# Nanobody variants against a fructose phosphotransferase

The target is protein-N(pi)-phosphohistidine--D-fructose phosphotransferase from Bacteroidota.

Target sequence: MKIVLITACLAGVAQSKMAAVAIKKEVEARGFEISIEEQGGHKVTVRLSQEQIDTADVVIVAKAITISGRDRFRNKKVFETEVNKALRDPKGTVDKALEVINQK

Starting nanobody, numbered sequentially along the chain: QVQLQESGGGLVQAGGSLRLSCTTSGFTDSILYLSWFRQAPGEEREFVGAIFTDDGSLYYADSVKGRFTISRDNAKNTFYLQMNSLKTEDTAVYYCAALNLDPDGHSDSDLQIYWGQGTQVTVSS

The predicted pose of the binder on its target:
């Protein structure tokens, strides 16, 4: 199982980083792989390659602002949520993402 | 009303150790995450590490893994950053931060990040 996480936040790096940390902790505790792209803030964001996105079983978008490059996963199953919801309930966020995989 | 206060910064030789403290006060809601960030002159704030208050889990930036340790004393409302094997690259102002989120699941507008004033750490060669 491979998950891609996109985070985006205007206010300081802290919320976006903590959401990424919280989701990564939960995903890895389940034995799954995760690749993370953090957008916004003052740090230079390393974009995930199309291959990393194409191989993912689901994309999680945890945002407080509009993300860039959404066309890269137009053919992927996506679970979209707010940064603060992901921070509050990382386990529930991953659970909902896995539910999206099963919806065809 | 809400305050975070760092202490324990100073000048230390490379290879040395230093312990920072962060005391929290005035919080009326649950603190979900306690974290350390640092900022070198002319750079962006960089994540150092965090403790998840619900289960005590710890996460560290790769640049400090194995050298830095976060711990907490709930009775004193204090958490710590123990810094060992310090390098000149660790020179920065260190900030503690508290991420306070309403546990009832309110909107993003209820997220509050509280920062301390910062404490200087200088590692000499």
């Amino acid at each position: 199982m491979k998950i891609v996480l996109i985070t985006a936040c205007l206010a300081g790096v802290a919320q976006s980083k903590m959401a990424a940390v919280a989701i990564k902790k939960e995903v890895e505790a389940r034995g799954f792989e995760i690749s993370i792209e953090e957008q916004g803030g003052h740090k230079v964001t390393v974009r995930l390659s199309q291959e990393q996105i194409d191989t993912a079983d689901v994309v999680i978008v945890a945002k407080a602002i509009t993300i860039s490059g959404r066309d890269r996963f137009r053919n992927k199953k996506v679970f979209e949520t707010e940064v603060n919801k992901a921070l509050r309930d990382p386990k529930g966020t991953v659970d909902k993402a896995l539910e999206v995989i099963n919806q065809k | 009303q809400v305050q975070l206060q760092e202490s324990g910064g100073g000048l230390v030789q490379a290879g040395g150790s230093l312990r920072l403290s962060c005391t929290t006060s005035g919080f009326t809601d649950s603190i979900l995450y306690l974290s350390w960030f640092r900022q070198a002159p002319g750079e962006e704030r960089e994540f150092v590490g965090a403790i998840f208050t619900d289960d005590g889990s710890l996460y560290y930036a790769d640049s400090v893994k194995g050298r830095f340790t976060i711990s907490r004393d709930n009775a004193k409302n204090t958490f710590y950053l123990q810094m060992n094997s310090l390098k000149t690259e660790d020179t920065a102002v260190y900030y503690c931060a508290a991420l306070n989120l309403d546990p009832d699941g309110h909107s993003d507008s209820d997220l509050q990040i509280y920062w301390g004033q910062g404490t200087q750490v200088t590692v000499s060669s």

Nothing here is measured in a lab: the structures and the effect of each edit are all computed predictions.

## 1. P103M/G105E

The predicted affinity conferred by P103M/G105E trails that of the starting design, which remains the template. CDR3 gives up a rigid proline and a flexible glycine together, but neither design can be placed reliably on the target, so contacts offer no explanation.

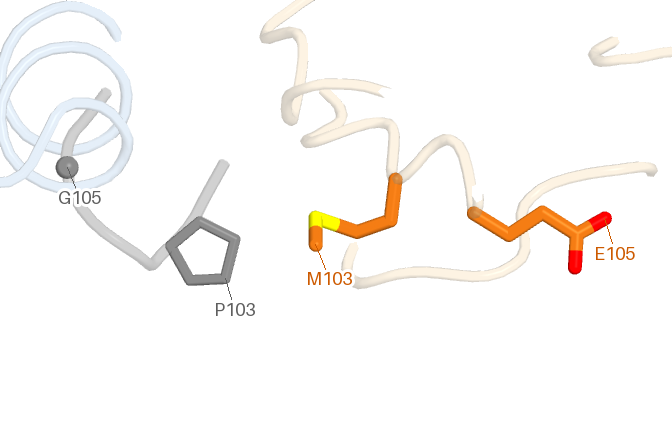
P103M/G105E, with the old binder overlaid on the new pose and no target residue in range; close-ups show old side chains gray, new ones orange and target residues blue. Dashes in these pictures mark polar contacts in a single prediction; some don't hold up in repeat predictions, and the text doesn't count them.

## 2. D55K/D104I

The D55K/D104I mutant is dropped, as it is predicted to bind worse. It reverses a charge in CDR2 and replaces a CDR3 acid with a hydrophobic residue. The pose remains uncertain, and neither edit can be blamed alone.

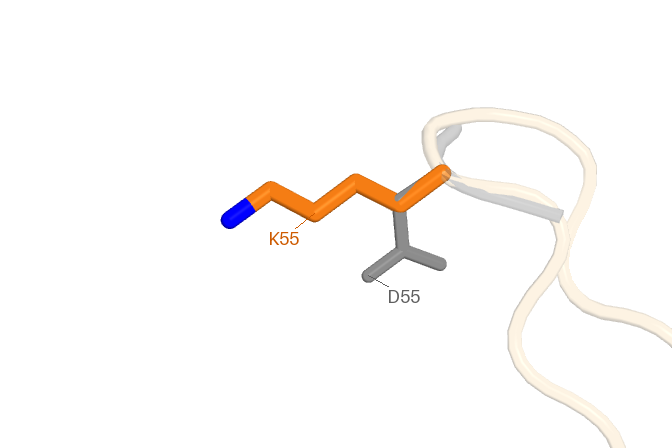
D55K, overlaid on the new pose, with no target residue in range.

## 3. F52E

The binder with F52E is expected to bind less avidly than the template. An aromatic ring in CDR2 becomes a carboxylate, which is costly to bury, though no dependable pose shows whether burial is the problem.

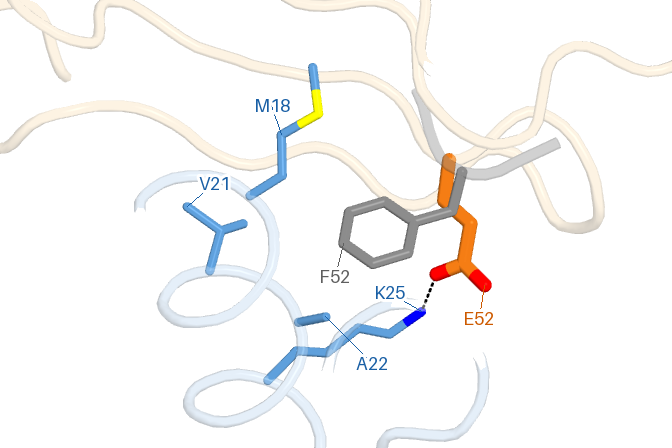
F52E with target Met18, Val21, Ala22 and Lys25.

## 4. F52D

Mutant F52D shows a computed loss in affinity. The binding geometry is again unresolved, but acids of two lengths now fare poorly, suggesting that negative charge is unwelcome here.

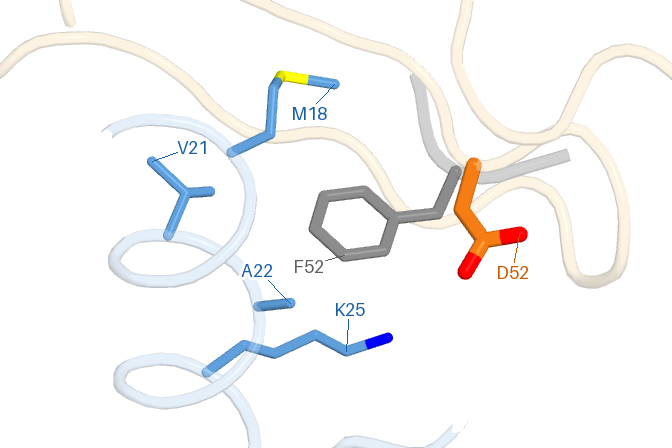
F52D with target Met18, Val21, Ala22 and Lys25.

## 5. Y33E

Y33E leaves the binder's predicted hold on the target looser. CDR1 trades a broad aromatic surface for a charge, with no trustworthy pose to show which contacts change.

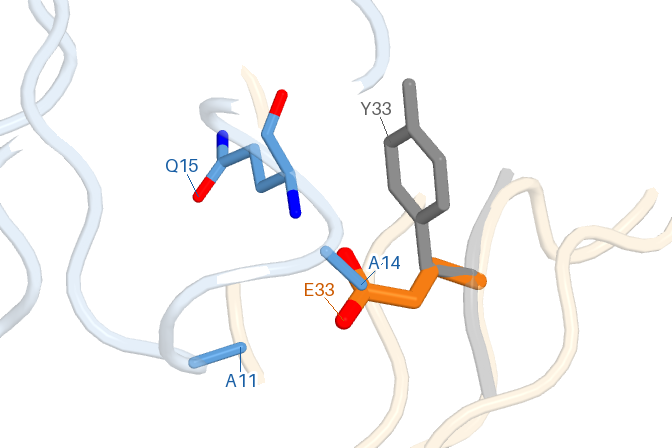
Y33E, overlaid on the new pose, with target Ala11, Ala14 and Gln15.

## 6. L111S

Built from the template, the L111S mutant is predicted to be the stronger binder and replaces it. A credible pose now appears, with Ser111 of CDR3 grazing target Asn84 and Leu87. Such light contact suggests that the benefit comes from removing an awkwardly fitting leucine.

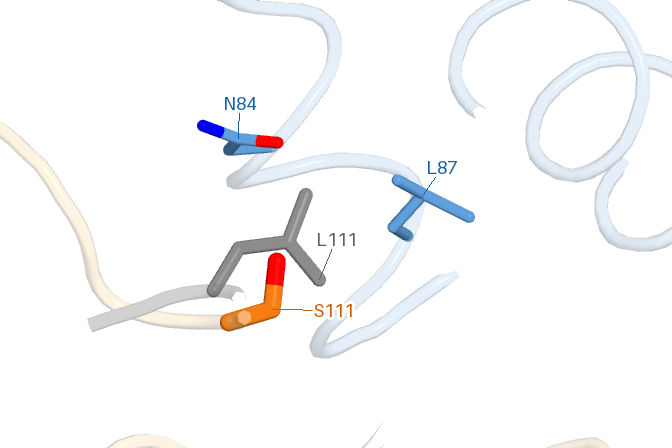
L111S, overlaid on the new pose, with target Asn84 and Leu87.

## 7. L101R

The modelled affinity with L101R falls short of the template's. Leu101 in CDR3 rests against target Arg88, whereas Arg101 finds no lasting partner, plausibly because the positive charges repel. Binder Phe47 and Ala50 also lose contact with target Met18.

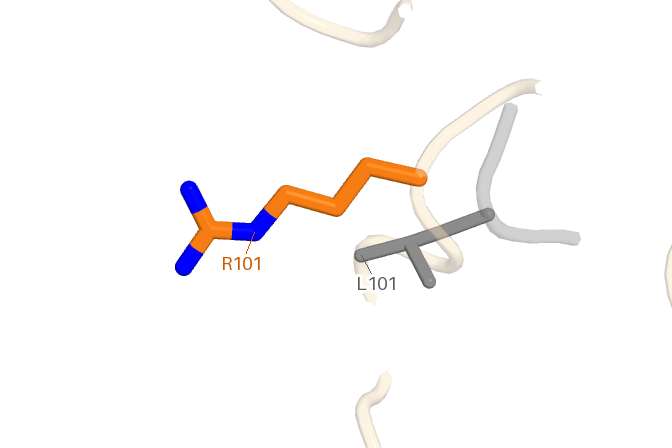
L101R, overlaid on the new pose, with no target residue in range.

## 8. A50G

The A50G mutant is one to drop, with far worse predicted binding. Ala50 in CDR2 lies against target Met18, and with glycine the pose becomes uncertain. Losing that methyl group may both leave a hydrophobic gap and loosen the backbone.

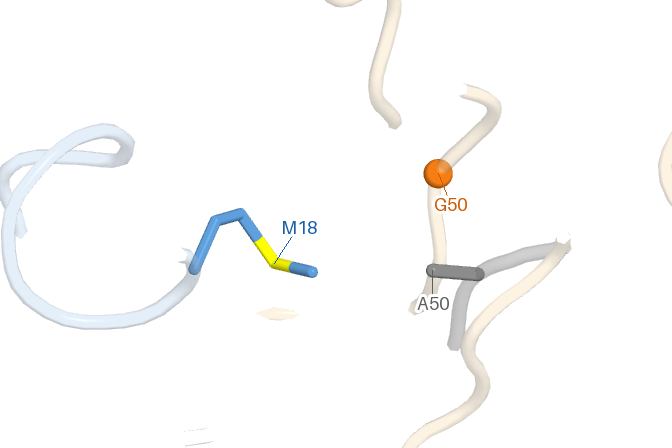
A50G with target Met18.

## 9. Y59E

With Y59E, the binder is predicted to bind less avidly than the template. Tyr59 in CDR2 leans on target Val21, while the mutant has no reliable placement. A carboxylate is probably a poor neighbor for this nonpolar side chain.

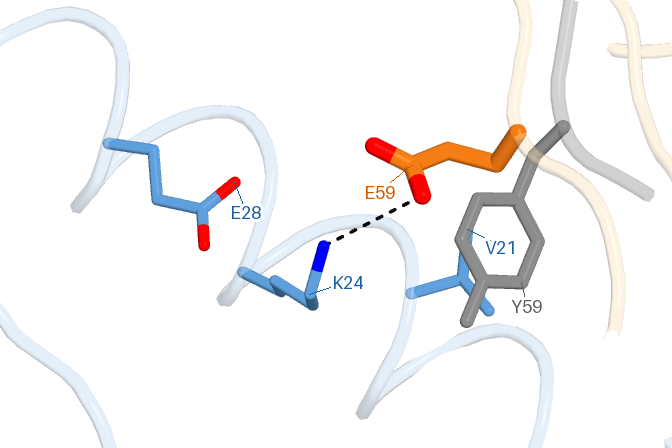
Y59E with target Val21, Lys24 and Glu28.

## 10. Y59T/S111A

Mutant Y59T/S111A shows essentially no change in computed affinity, so the template stays. Binder Thr59 preserves the contact with target Val21, perhaps through its methyl group. Binder Ala111 brushes target Asn84 and Leu87, as serine does, and also Gln15. Both edits seem tolerated, though opposing effects could cancel.

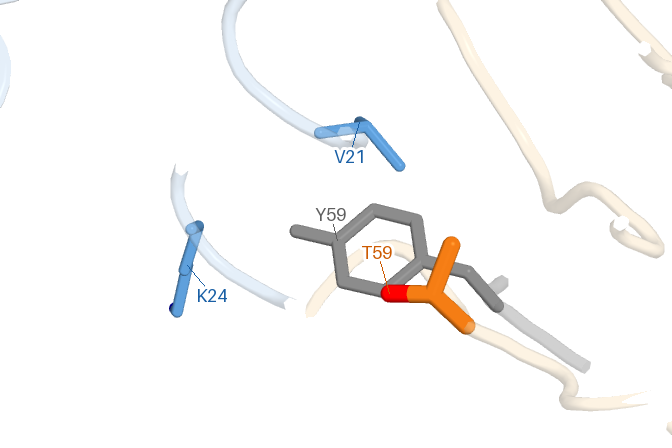
Y59T with target Val21 and Lys24.

## 11. D54E

D54E leaves the predicted hold about as it was and is not kept. Asp54 in CDR2 skims target Lys25, while Glu54 has no consistent contact, and the pose moves.

The backbone of binder Leu58 gains a hydrogen bond to target Lys25, and binder Tyr59 and Leu99 meet target Ala22 and Met18, respectively. Meanwhile, binder Tyr33, Ala50 and Phe52 release target Ala22, Met18 and Val21, in that order. The gains and losses appear to balance.

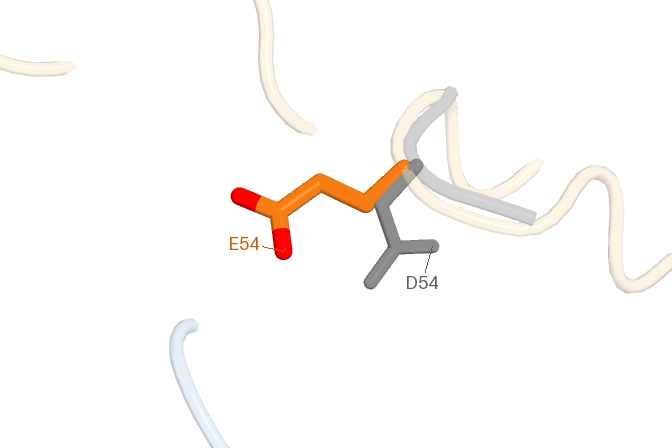
D54E, overlaid on the new pose, with no target residue in range.

## 12. A50Y/S111I

The A50Y/S111I mutant is predicted to be the stronger binder by far and becomes the template. Where binder Ala50 reaches only Met18, Tyr50 spreads across Met18, Val21 and Ala22, a nonpolar patch on a target helix. Binder Ile111 settles against target Asn84, which serine only grazes.

The pose also shifts. Binder Phe52 leaves target Val21, Ala22 and Lys25 for Pro90, binder Ser35 meets target Met18, and binder Tyr59 hydrogen-bonds to target Glu28. Fuller packing probably explains the gain, but neither edit can take sole credit.

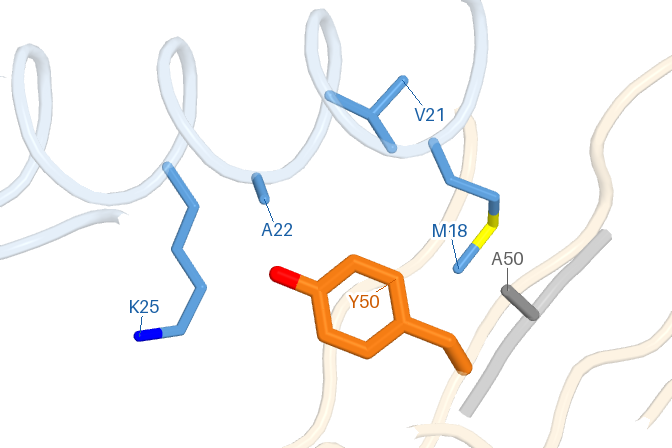
A50Y with target Met18, Val21, Ala22 and Lys25.

## 13. Y33I

The computed affinity conferred by Y33I trails the template's. Binder Tyr33 contacts target Met18, Ala22 and Leu87 and hydrogen-bonds to the Leu87 backbone. Isoleucine, lacking both ring and hydroxyl, retains only the packing against Leu87.

Binder Ser35, Tyr50 and Tyr59 also lose their respective links to target Met18, Ala22 and Glu28, so Tyr33 may help seat its neighbors.

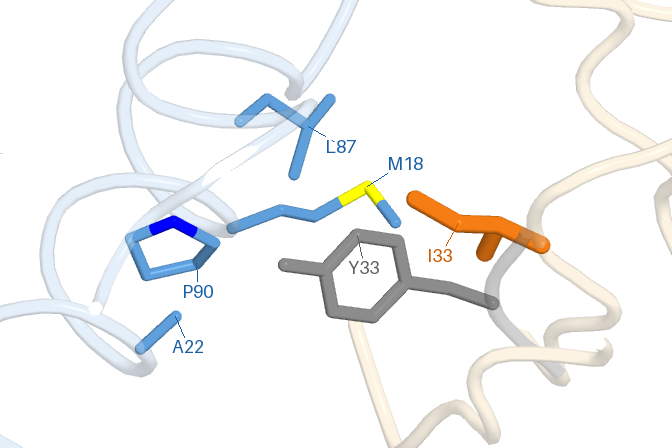
Y33I with target Met18, Ala22, Leu87 and Pro90.

## 14. I111Y

The I111Y mutant is discarded, as it is modelled to bind far worse. Binder Tyr111 keeps isoleucine's contact with target Asn84 and adds Gln15, so the contacts do not explain the loss. Given the earlier result with leucine, this position may be sensitive to side-chain shape.

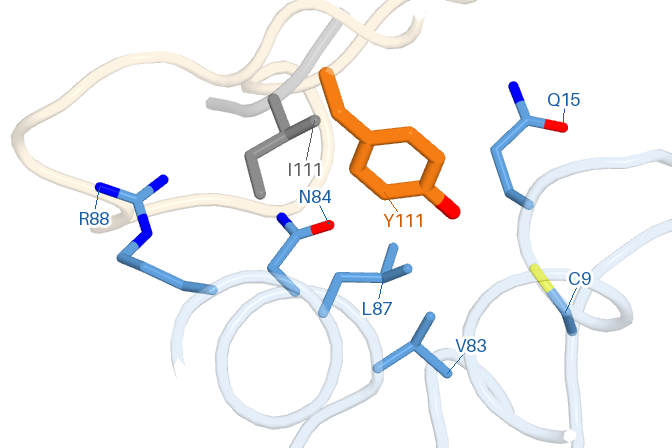
I111Y with target Cys9, Gln15, Val83, Asn84, Leu87 and Arg88.

## 15. F52R

The binder with F52R is expected to bind more avidly and becomes the template. Binder Phe52 sits against target Pro90, whereas Arg52 hydrogen-bonds to the backbone of target Leu87 and Arg88. Binder Leu101 also gains contact with target Leu87.

Arginine's long reach and hydrogen-bond donors likely suit these backbone carbonyls. The acids tried on the starting design offer no such donors.

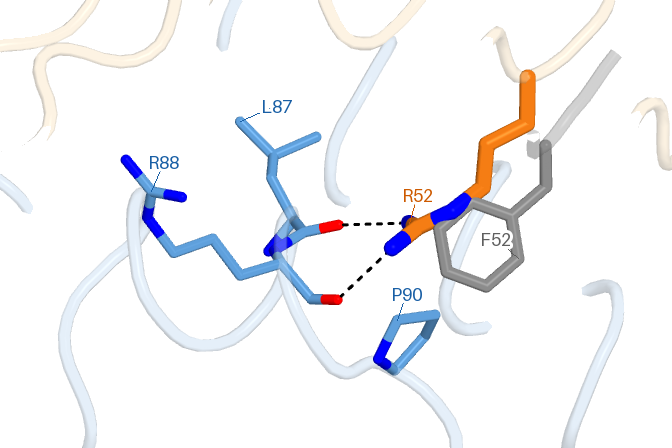
F52R with target Leu87, Arg88 and Pro90.

## 16. N100A

Mutant N100A shows no appreciable change in predicted affinity and is not carried forward. Neither residue at this CDR3 position engages the target consistently.

Elsewhere, binder Phe37 picks up target Ala14 and binder Ile111 picks up target Arg88. These gains seem to offset the losses: binder Tyr33 leaves target Ala22, binder Leu101 leaves target Leu87, and binder Asp102 loses its backbone hydrogen bond to target Arg88.

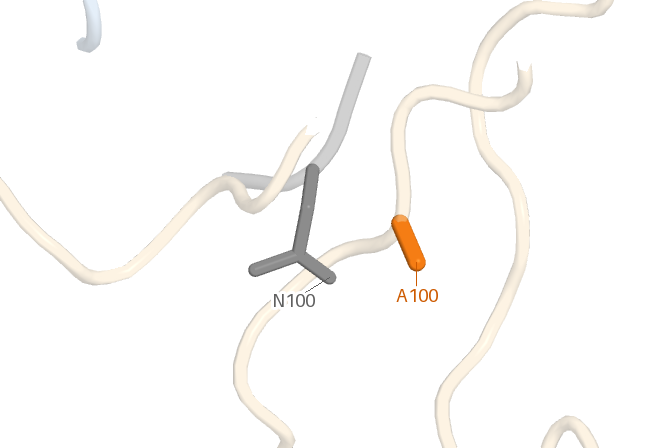
N100A, with no target residue in range.

## 17. Y50W

Y50W leaves the modelled hold looser than the template's. Binder Trp50 still covers target Val21 and Ala22 but loses Met18, as does binder Ser35. Although binder Phe37 gains target Ala14, binder Tyr33 slips off target Ala22 and binder Tyr59 loses its hydrogen bond to target Glu28. The indole may be too bulky to lie where tyrosine does.

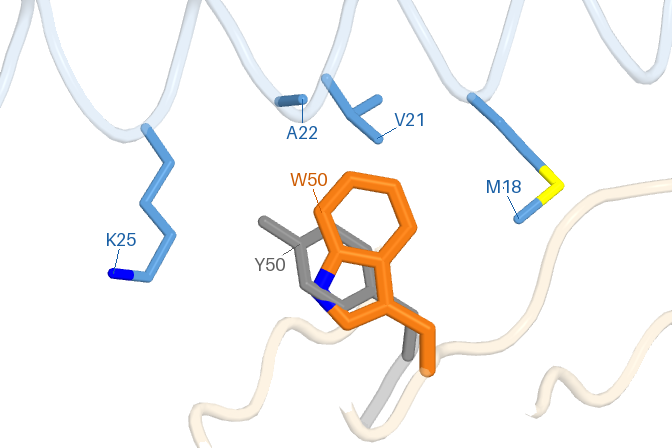
Y50W with target Met18, Val21, Ala22 and Lys25.

## 18. R52Y

Built from the template, the R52Y mutant is predicted to be much the weaker binder. Binder Tyr52 only grazes target Arg88 and makes neither of arginine's backbone hydrogen bonds. The changes at binder Phe37, Tyr33, Leu101 and Asp102 repeat those of the neutral N100A mutant, which points to position 52 itself as the likely cause.

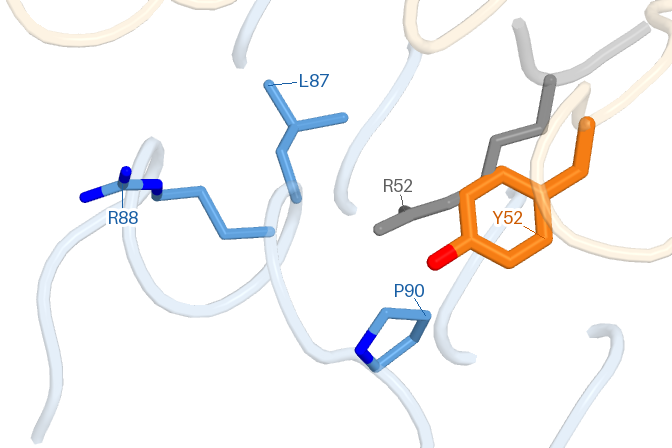
R52Y with target Leu87, Arg88 and Pro90.

## What this target wants from a binder

The best design overall is mutant 15, which differs from the start by A50Y/F52R/L111I and is predicted to bind far better.

Final sequence: QVQLQESGGGLVQAGGSLRLSCTTSGFTDSILYLSWFRQAPGEEREFVGYIRTDDGSLYYADSVKGRFTISRDNAKNTFYLQMNSLKTEDTAVYYCAALNLDPDGHSDSDIQIYWGQGTQVTVSS

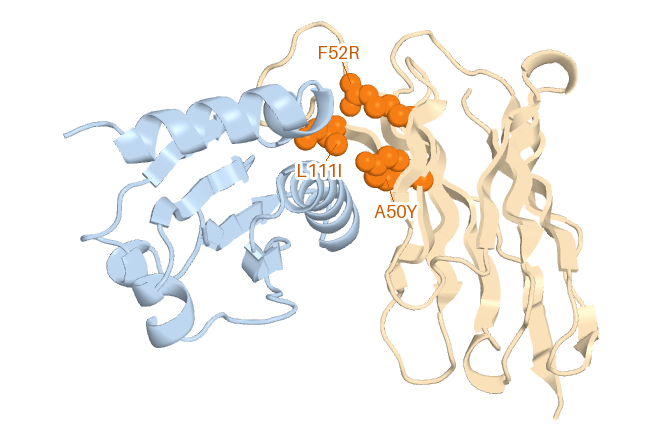
The final complex, with the target pale blue, the binder pale orange and side chains that differ from the start as orange spheres.

The predictions favor aromatic cover for the target's helical patch of Met18, Val21 and Ala22. Binder Tyr33 and Tyr50 supply it, supported by the untested framework residues Phe37 and Phe47. Binder Tyr59 adds contact with target Val21 and a hydrogen bond to Glu28, although threonine appears tolerated in an earlier paired edit.

Around target Asn84, Leu87 and Arg88, the predictions favor hydrogen bonds combined with well-fitted aliphatic side chains. Binder Arg52 and Tyr33 bond to the target backbone, the backbones of binder Leu101 and Asp102 bond to target Arg88, and binder Leu101 and Ile111 provide the packing.

On the binder, the predictions disfavor acids at positions 33, 52 and 59, isoleucine at 33, glycine or tryptophan at 50, tyrosine at 52, arginine at 101, and leucine or tyrosine at 111.